Mutating a nanobody against a Paenibacillus DUF2642 protein

The surface this nanobody covers on its target, a DUF2642 domain-containing protein from Paenibacillus, combines the hydrophobic side of a helix with neighboring strands that offer backbone hydrogen bonds and arginine side chains. All structures here are modeled rather than measured, so every effect on binding is a prediction.

Target sequence: MSFAELLVSFIGRTVEVYFTNNPPIIGELISVESCYFTVQINNTYYYSPPVVVTIVVDQIDYIRVVA

Starting nanobody: QVQLVESGGGLVQPGGSLRLSCAASGSTFSIKAMGWYRQAPGKQRELVAHIDSGGSTNYADSVKGRFTISRDNAKNTVYLQMNSLKPEDTAVYYCNELDVIITPAGIPYPVPSDSWGQGTQVTVSS

The two are predicted to dock like this:
Amino acid sequence: MSFAELLVSFIGRTVEVYFTNNPPIIGELISVESCYFTVQINNTYYYSPPVVVTIVVDQIDYIRVVA
Amino acid sequence: QVQLVESGGGLVQPGGSLRLSCAASGSTFSIKAMGWYRQAPGKQRELVAHIDSGGSTNYADSVKGRFTISRDNAKNTVYLQMNSLKPEDTAVYYCNELDVIITPAGIPYPVPSDSWGQGTQVTVSS
């Protein structure tokens, strides 16, 4: 089972995405493609709109799917 | 948000049996992997067993063949049946909803989340 196929089963879950040289990204897993996925970052303040970021699979160390 | 309540511990003689229960509330229990951990005095908390949402189980070598983890999704409860108890099994037992680690190259594996109950004491003594 590929990484993308596995990750699809967690769409809608909170994930922590860890990189070697960048701060982690934490948010809701929205979509999964073969080479990239998207995470929605929701600000804790209602004044700020949600941000959707595209993350390339080759650039991550690992993902922690929050229970 | 999740609350975990362990029960079923007690004092038992070597060779005896106990069944622990862990009731979970405030969670989507049916989709979560669950684990039992234990902590003896002066030791670090260690994994005893885990069960995924589909019912696949894994056990620490020290308890294989003696302990059985199971779940009842209708009751949001995970169980640990402990048979052939030894003094070395004396500990506080905790249940946990598990996070999952996924790497691009690896098989997914569970790790404990920050959600812990109060635990239940198991004492095996003659």
């Amino acid at each position: 089972m590929s990484f993308a196929e596995l990750l699809v089963s967690f769409i809608g879950r909170t994930v922590e995405v860890y990189f070697t040289n960048n701060p982690p990204i934490i948010g809701e897993l929205i979509s999964v493609e073969s080479c990239y996925f998207t995470v929605q970052i929701n600000n804790t303040y209602y004044y700020s709109p949600p941000v959707v970021v595209t993350i390339v699979v080759d650039q991550i160390d690992y993902i922690r799917v929050v229970a | 948000q999740v609350q975990l309540v362990e029960s079923g511990g007690g004092l038992v003689q070597p060779g005896g049996s106990l069944r622990l229960s862990c009731a979970a509330s405030g969670s989507t229990f049916s989709i979560k992997a669950m684990g039992w951990y234990r902590q003896a005095p002066g030791k670090q908390r260690e994994l005893v067993a885990h069960i995924d949402s589909g019912g696949s189980t894994n056990y620490a070598d020290s308890v294989k063949g003696r302990f059985t983890i199971s779940r009842d999704n209708a009751k949001n409860t995970v169980y640990l049946q402990m048979n052939s108890l030894k003094p070395e099994d004396t500990a506080v037992y905790y249940c946990n909803e598990l996070d999952v680690i996924i790497t691009p190259a690896g098989i997914p594996y569970p790790v404990p989340s920050d959600s812990w109950g109060q635990g239940t004491q198991v004492t095996v003594s003659s």

Numbering runs sequentially along each chain, not by an antibody scheme. In the binder's CDR3, Val100 and Ile102 pair backbone to backbone with target Val65 and Ile63, while Ile102, Pro104 and Pro108 reach the helix bearing target Phe3, Leu6 and Phe10. Binder Asp99 forms a salt bridge with target Arg64, and CDR1 lies beside target Arg13 and Ala67.

Each mutant is built on and compared with the template, the best design so far, which is initially the starting nanobody.

Q: Where does K32D/E97W/L98Y rank against the template in predicted binding?

A: About level, so the template stays. In CDR1, Asp32 removes a positive charge near target Arg13, but gives up the lysine's contacts with Ala67, and binder Ile31 leaves Arg13. The new CDR3 aromatics only graze Ala67, like their predecessors. Binder Val2 gains packing on Ala67 and Asp114 a salt bridge to Arg64, so gains and losses may cancel.

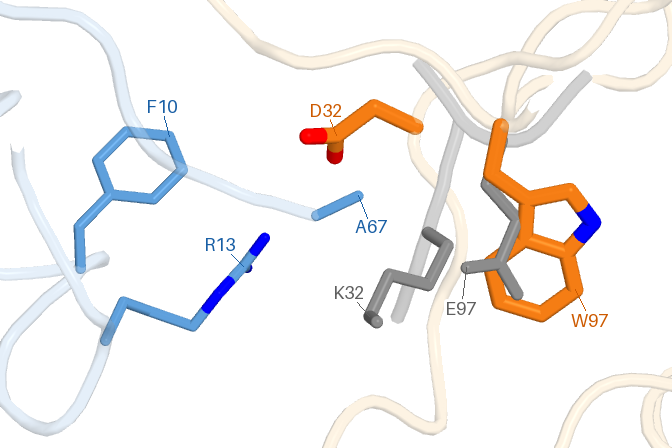
K32D and E97W near target Phe10, Arg13 and Ala67, with old side chains gray, new ones orange and target residues blue. Only one of the repeated predictions is pictured each time, with dashes for its possible hydrogen bonds; the text follows the consensus of the predictions, so the two can differ.

Q: A colleague expects I31H to bind more poorly than the template. Does the prediction agree?

A: Yes, it is worse. In CDR1, Ile31 packs against target Arg13, whereas His31 offers only a hydrogen bond from its backbone. An aliphatic side chain probably suits the arginine's hydrocarbon stem better than a polar ring does.

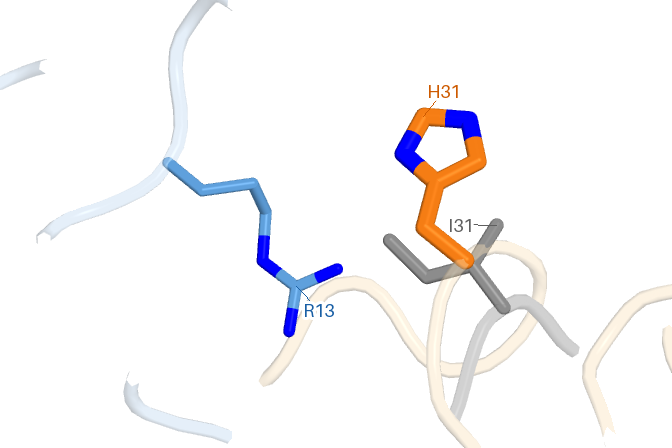
I31H beside target Arg13.

Q: Is P104V predicted to outperform the template?

A: No, it falls far behind. Binder Pro104 rests on target Phe3 and Ile60, and the valine mutant cannot be placed reliably on the target. Valine is also hydrophobic, so this particular loop may depend on proline's rigidity.

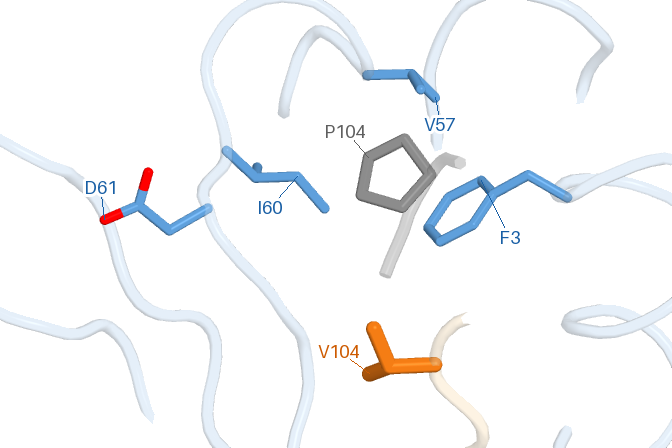
P104V laid onto the template's pose, near target Phe3, Val57, Ile60 and Asp61.

Q: Does L98Y/D99E/T103I improve the modeled binder?

A: It appears not; predicted binding worsens greatly, with no dependable pose. Binder Leu98 and Thr103 only skim the target, while Asp99 bridges to Arg64 and hydrogen-bonds to the Ala67 backbone. That makes D99E a suspect, but these CDR3 mutations cannot be separated here.

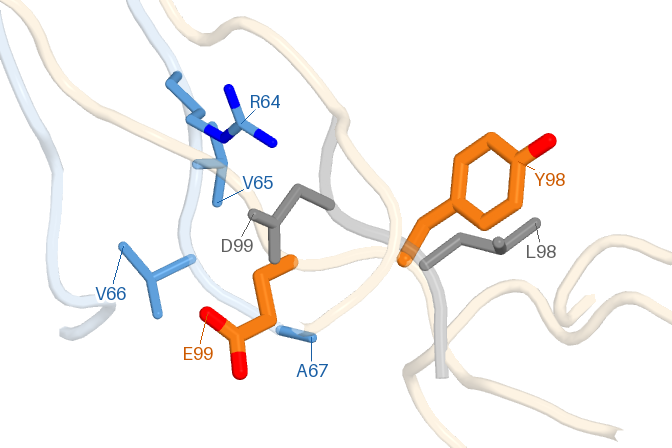
D99E and L98Y laid onto the template's pose, near target Arg64, Val65, Val66 and Ala67.

Q: Is I101F/P112D expected to be a worse binder than the template?

A: Yes, much worse, and its placement is uncertain. In the template, Ile101 packs on target Tyr62 and Arg64, and the backbone of Pro112 hydrogen-bonds to Arg64. A bulky ring could crowd that site, or losing proline could loosen CDR3.

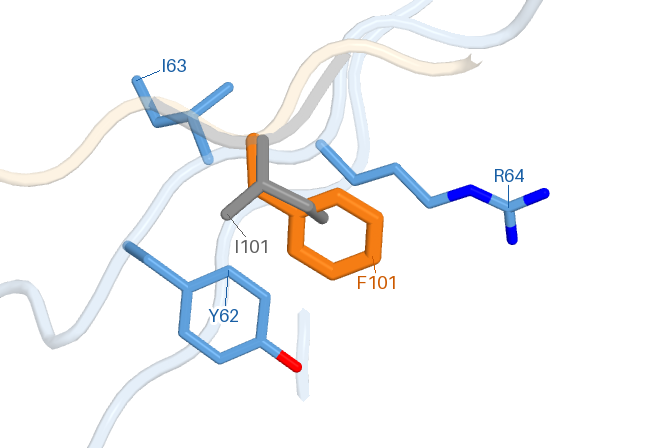
I101F near target Tyr62, Ile63 and Arg64.

Q: Does G106P/P108V make the binder stick better in the model?

A: Yes, predicted binding improves, and this mutant becomes the template. Binder Gly106 has no stable contact, whereas Pro106 packs on target Phe3 and Leu6. Val108 keeps the old proline's contact with Leu6. Better coverage of the hydrophobic helix is a plausible reason, though either mutation could be responsible.

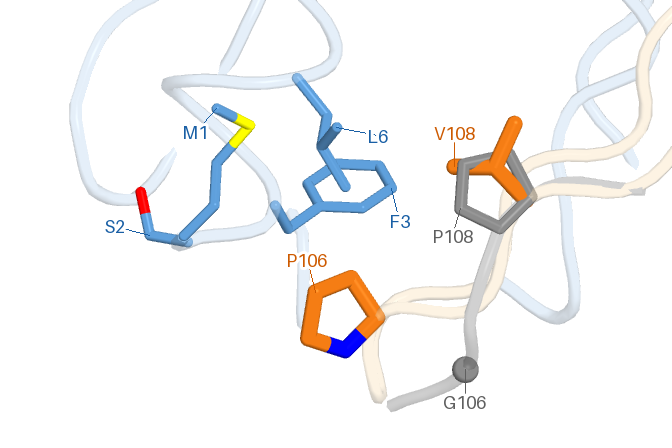
G106P and P108V near target Met1, Ser2, Phe3 and Leu6.

Q: How does P106Y compare with the template in computed binding?

A: It ranks far below. The proline's packing on target Phe3 and Leu6 gives way to a complex that cannot be modeled with confidence. Tyrosine may be too large for this part of CDR3.

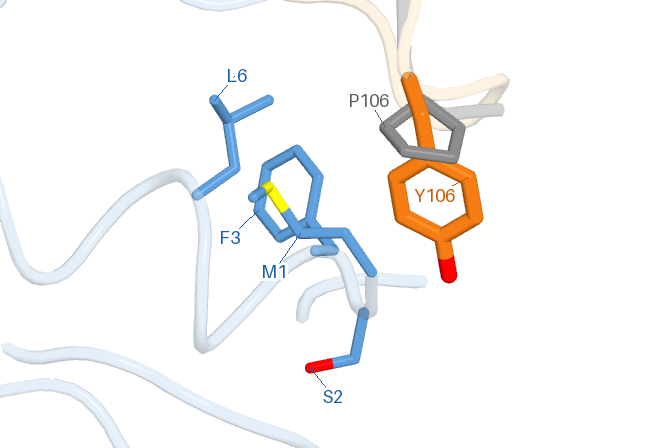
P106Y near target Met1, Ser2, Phe3 and Leu6.

Q: Would my colleague be right to expect weaker binding from P106G/S113T?

A: No, predicted binding is comparable, and the template stays. Gly106 merely brushes target Met1 and Leu6, and binder Thr113 makes a marginal contact with Arg64. Unless threonine is compensating, the proline's packing is dispensable, which suggests that Val108 supplies much of the earlier gain.

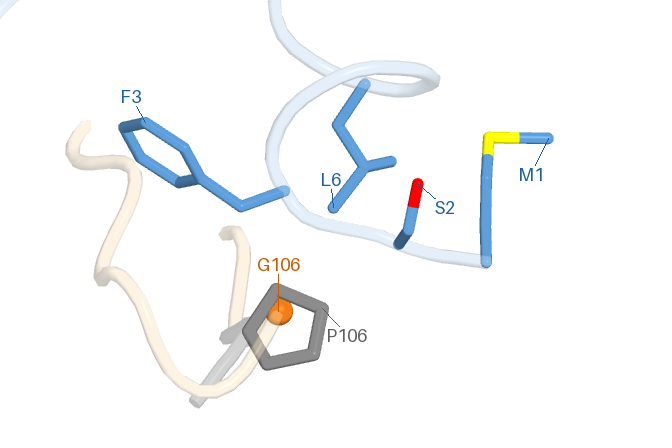
P106G near target Met1, Ser2, Phe3 and Leu6.

Q: Does D99E alone beat the template in predicted binding?

A: No, it underperforms. Glu99 keeps the salt bridge to target Arg64 and the packing on Arg64 and Val66, but loses the hydrogen bond to the Ala67 backbone. Binder Pro112 also loses its bond to Arg64. With charge unchanged, the extra methylene probably upsets the local geometry.

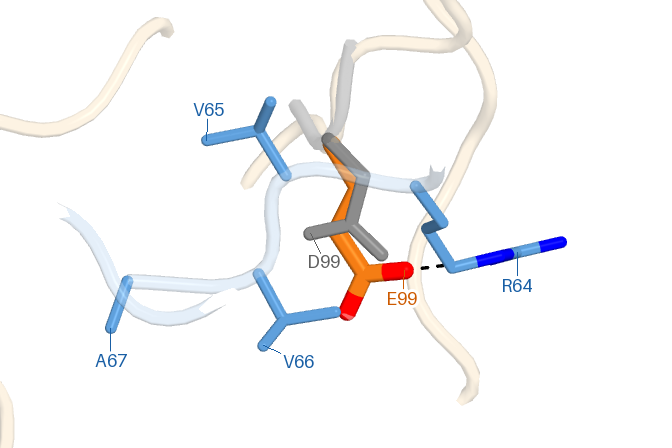
D99E near target Arg64, Val65, Val66 and Ala67.

Q: Is the present template improved by P104V?

A: It appears not; predicted binding hardly changes, so Pro104 stays. Val104 packs on target Phe3 and Ile60 as proline does, though binder Ile102 slips off Val65. The same mutation is very costly in the starting design, so G106P/P108V may make the loop more tolerant.

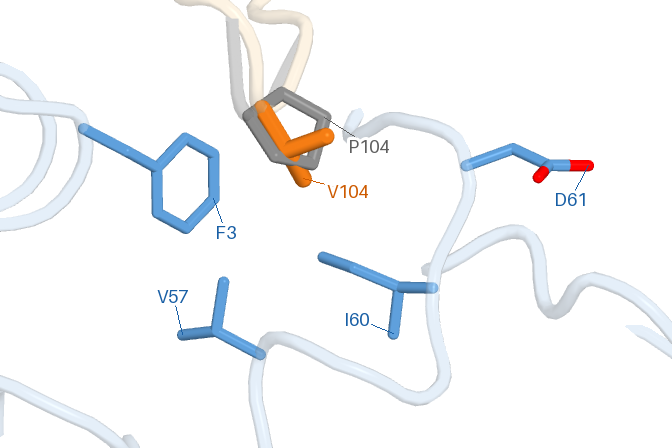
P104V near target Phe3, Val57, Ile60 and Asp61.

Q: Does P106R/V111E leave the binder worse off in the model?

A: Yes, it is predicted to bind worse. Arg106 hydrogen-bonds to the target's Met1 backbone and packs on Ser2 and Phe3, but leaves Leu6. Glu111 turns a faint contact with target Arg64 into a salt bridge, and binder Ile31 gains a backbone bond to Arg13. Meanwhile, binder Ile102 loses Val65 and Pro112 loses Arg64. The new polar contacts may not repay these losses and the cost of shedding water.

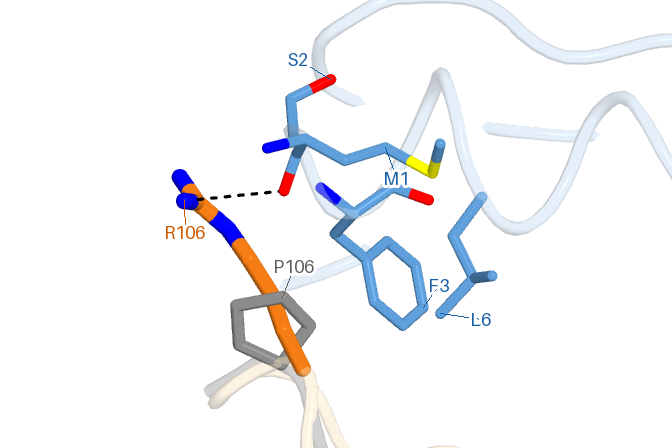
P106R near target Met1, Ser2, Phe3 and Leu6.

Q: Should we expect K32N to make the binder stick better?

A: Yes, predicted binding improves, and this is the new template. Lys32 puts a positive charge beside target Arg13, while neutral Asn32 hydrogen-bonds to it. The lysine's bond to the Ala67 backbone goes, but packing on Ala67 remains, now joined by binder Glu97. Exchanging repulsion for a hydrogen bond likely explains the gain.

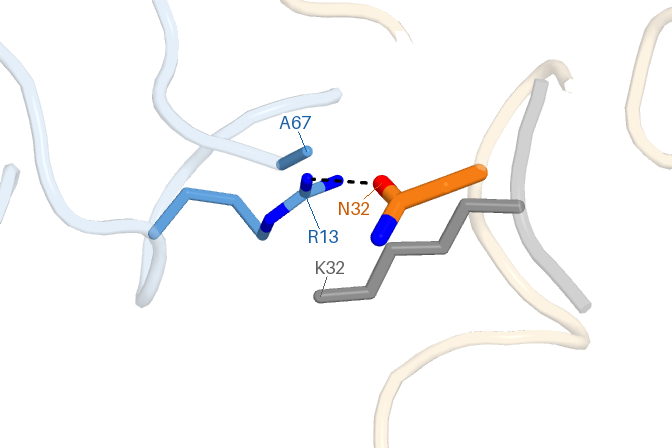
K32N near target Arg13 and Ala67.

Q: What rank does L98F/D99I/P104L earn against the template in predicted binding?

A: Far below it, with no trustworthy pose. Isoleucine cannot reproduce Asp99's salt bridge to target Arg64, and leucine replaces the compact proline against Phe3 and Ile60. Binder position 98 has little contact to lose. The individual effects remain unresolved.

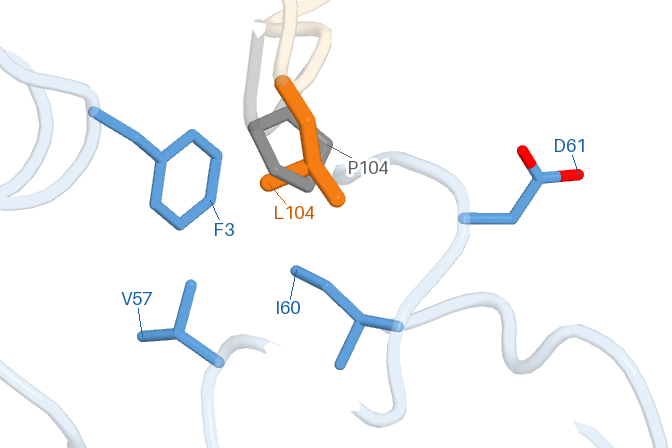
P104L near target Phe3, Val57, Ile60 and Asp61.

Q: My colleague thinks T28D/V108I/S113T binds more poorly than the template. Is that the prediction?

A: No, it is predicted to bind more strongly and becomes the template. Ile108 reaches target Phe10 as well as Leu6, binder Ile102 adds packing on Leu6 and Leu7, and Ile31 gains a backbone bond to Arg13. Asp28 has no lasting contact, and Thr113 only grazes Ala67. Fuller packing on the helix seems the likeliest cause, although V108I is not tested alone.

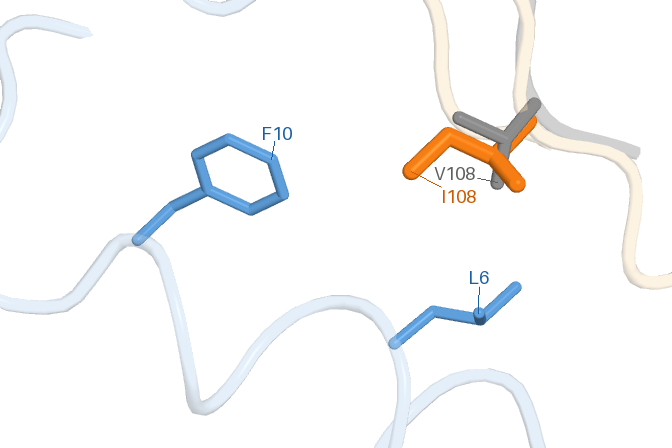
V108I near target Leu6 and Phe10.

Q: Does I31F/D99T/P104R outperform the template in the model?

A: No, it underperforms by a wide margin. Phe31 nearly loses touch with target Arg13. Thr99 bonds to the Val65 backbone instead of Ala67 and cannot form the Arg64 salt bridge. Arg104 keeps target Val57 and Ile60 but trades Phe3 for Asp58. Binder Asn32 and Glu97 also leave Ala67, and Ile102 leaves Leu7. The damage is too widespread to assign to one mutation.

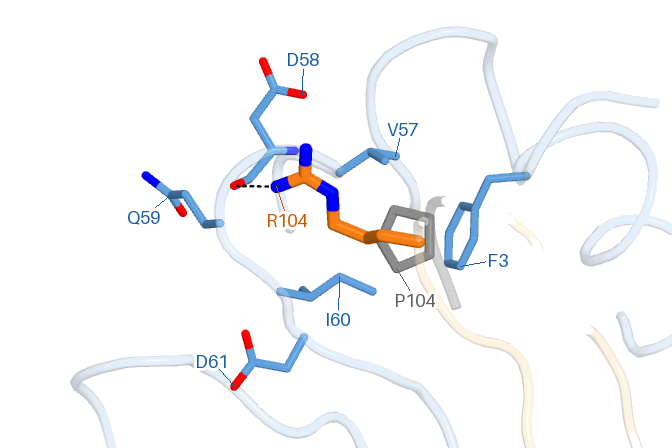
P104R near target Phe3, Val57, Asp58, Gln59, Ile60 and Asp61.

Q: Is predicted binding improved by N32Y/P104M?

A: It appears not; it worsens sharply. Tyr32 packs on target Arg13 and Ala67 without asparagine's hydrogen bond, and binder Glu97 loses Ala67. Met104 touches target Phe3, Val57 and Ile60, just as proline does. The missing bond and a more flexible loop may both contribute, but the contacts hardly explain so large a drop.

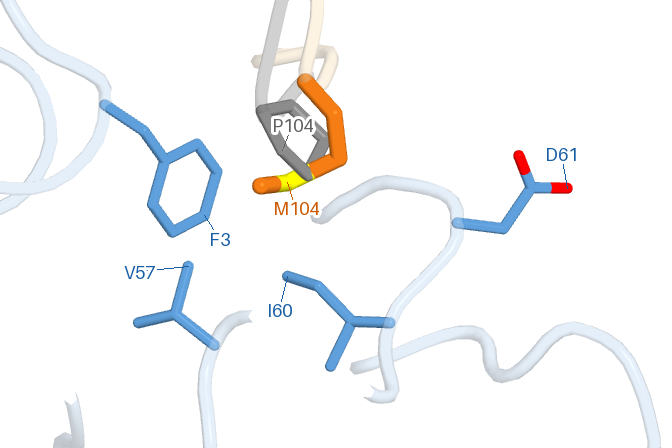
P104M near target Phe3, Val57, Ile60 and Asp61.

Q: Is the binder predicted to be worse after N32K/P104V?

A: Yes, far worse. Lys32 regains its bond to the target's Ala67 backbone but again places like charge near Arg13. Val104 holds Phe3 and Ile60 but misses Val57. Binder Glu97 loses Ala67, while Thr103 gains packing on Tyr62. Reversing the helpful K32N probably costs something, and valine, tolerated on only one earlier template, may add to it.

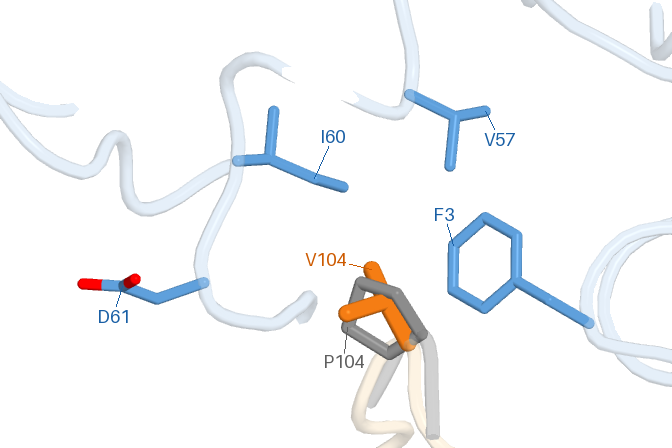
P104V near target Phe3, Val57, Ile60 and Asp61.

Q: Would I101S give the binder a better predicted grip on the target?

A: No, it makes predicted binding much worse. Ile101 packs on target Tyr62 and Arg64, which the small, polar serine scarcely reaches. Although binder Val111 gains packing on Arg64, Ile102 loses Leu6 and Leu7, and Pro104 loses Phe3. Isoleucine's fit on the strand seems to hold the neighboring CDR3 residues against the helix.

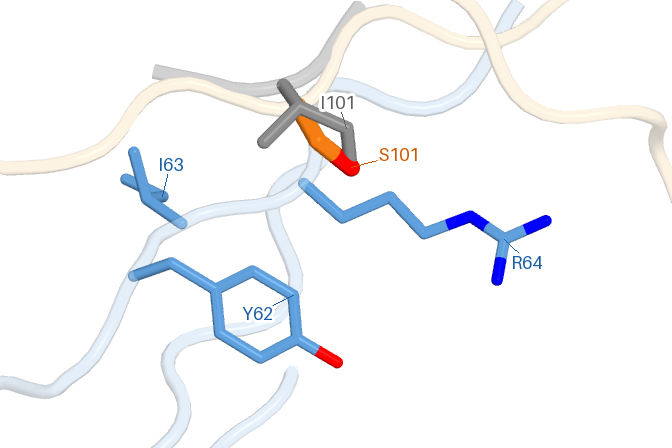
I101S near target Tyr62, Ile63 and Arg64.

The best design overall carries T28D/K32N/G106P/P108I/S113T relative to the start. It is predicted to bind far better than the starting nanobody, and its interface is modeled with confidence.

Final sequence: QVQLVESGGGLVQPGGSLRLSCAASGSDFSINAMGWYRQAPGKQRELVAHIDSGGSTNYADSVKGRFTISRDNAKNTVYLQMNSLKPEDTAVYYCNELDVIITPAPIIYPVPTDSWGQGTQVTVSS

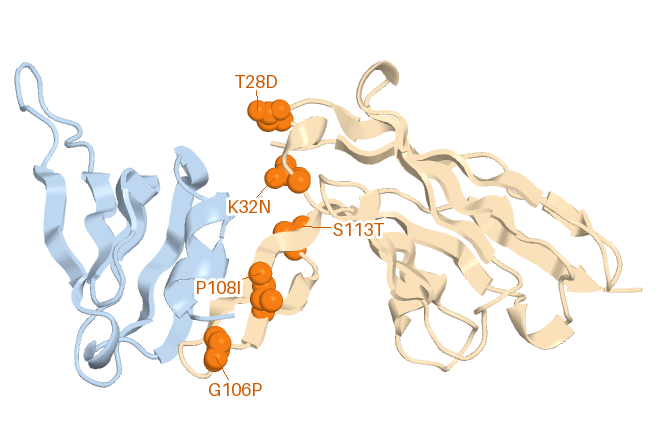
The final complex, with the target pale blue, the binder pale orange and side chains that differ from the start as orange spheres.

Along the target's strand, the predictions favor keeping the backbone pairing of binder Val100 and Ile102 with target Val65 and Ile63. They also favor isoleucine at 101 against Tyr62 and Arg64, and aspartate at 99, which engages both Arg64 and the Ala67 backbone.

On the hydrophobic face, they favor aliphatic side chains: binder Ile102 across target Phe3, Leu6, Leu7 and Phe10, Ile108 against Leu6 and Phe10, and Pro104 against Phe3, Val57 and Ile60. Position 106 appears to suit something small, either proline or glycine. Beside target Arg13, they favor isoleucine at 31 for packing and a neutral hydrogen-bonding asparagine at 32.

The predictions argue against positive charge at binder position 32, histidine at 31, a longer acid at 99, serine at 101 and tyrosine at 106. Replacing Pro104 is risky, since even valine is tolerated in only one setting. An added salt bridge is no guarantee of better predicted binding when existing packing and hydrogen bonds are lost with it.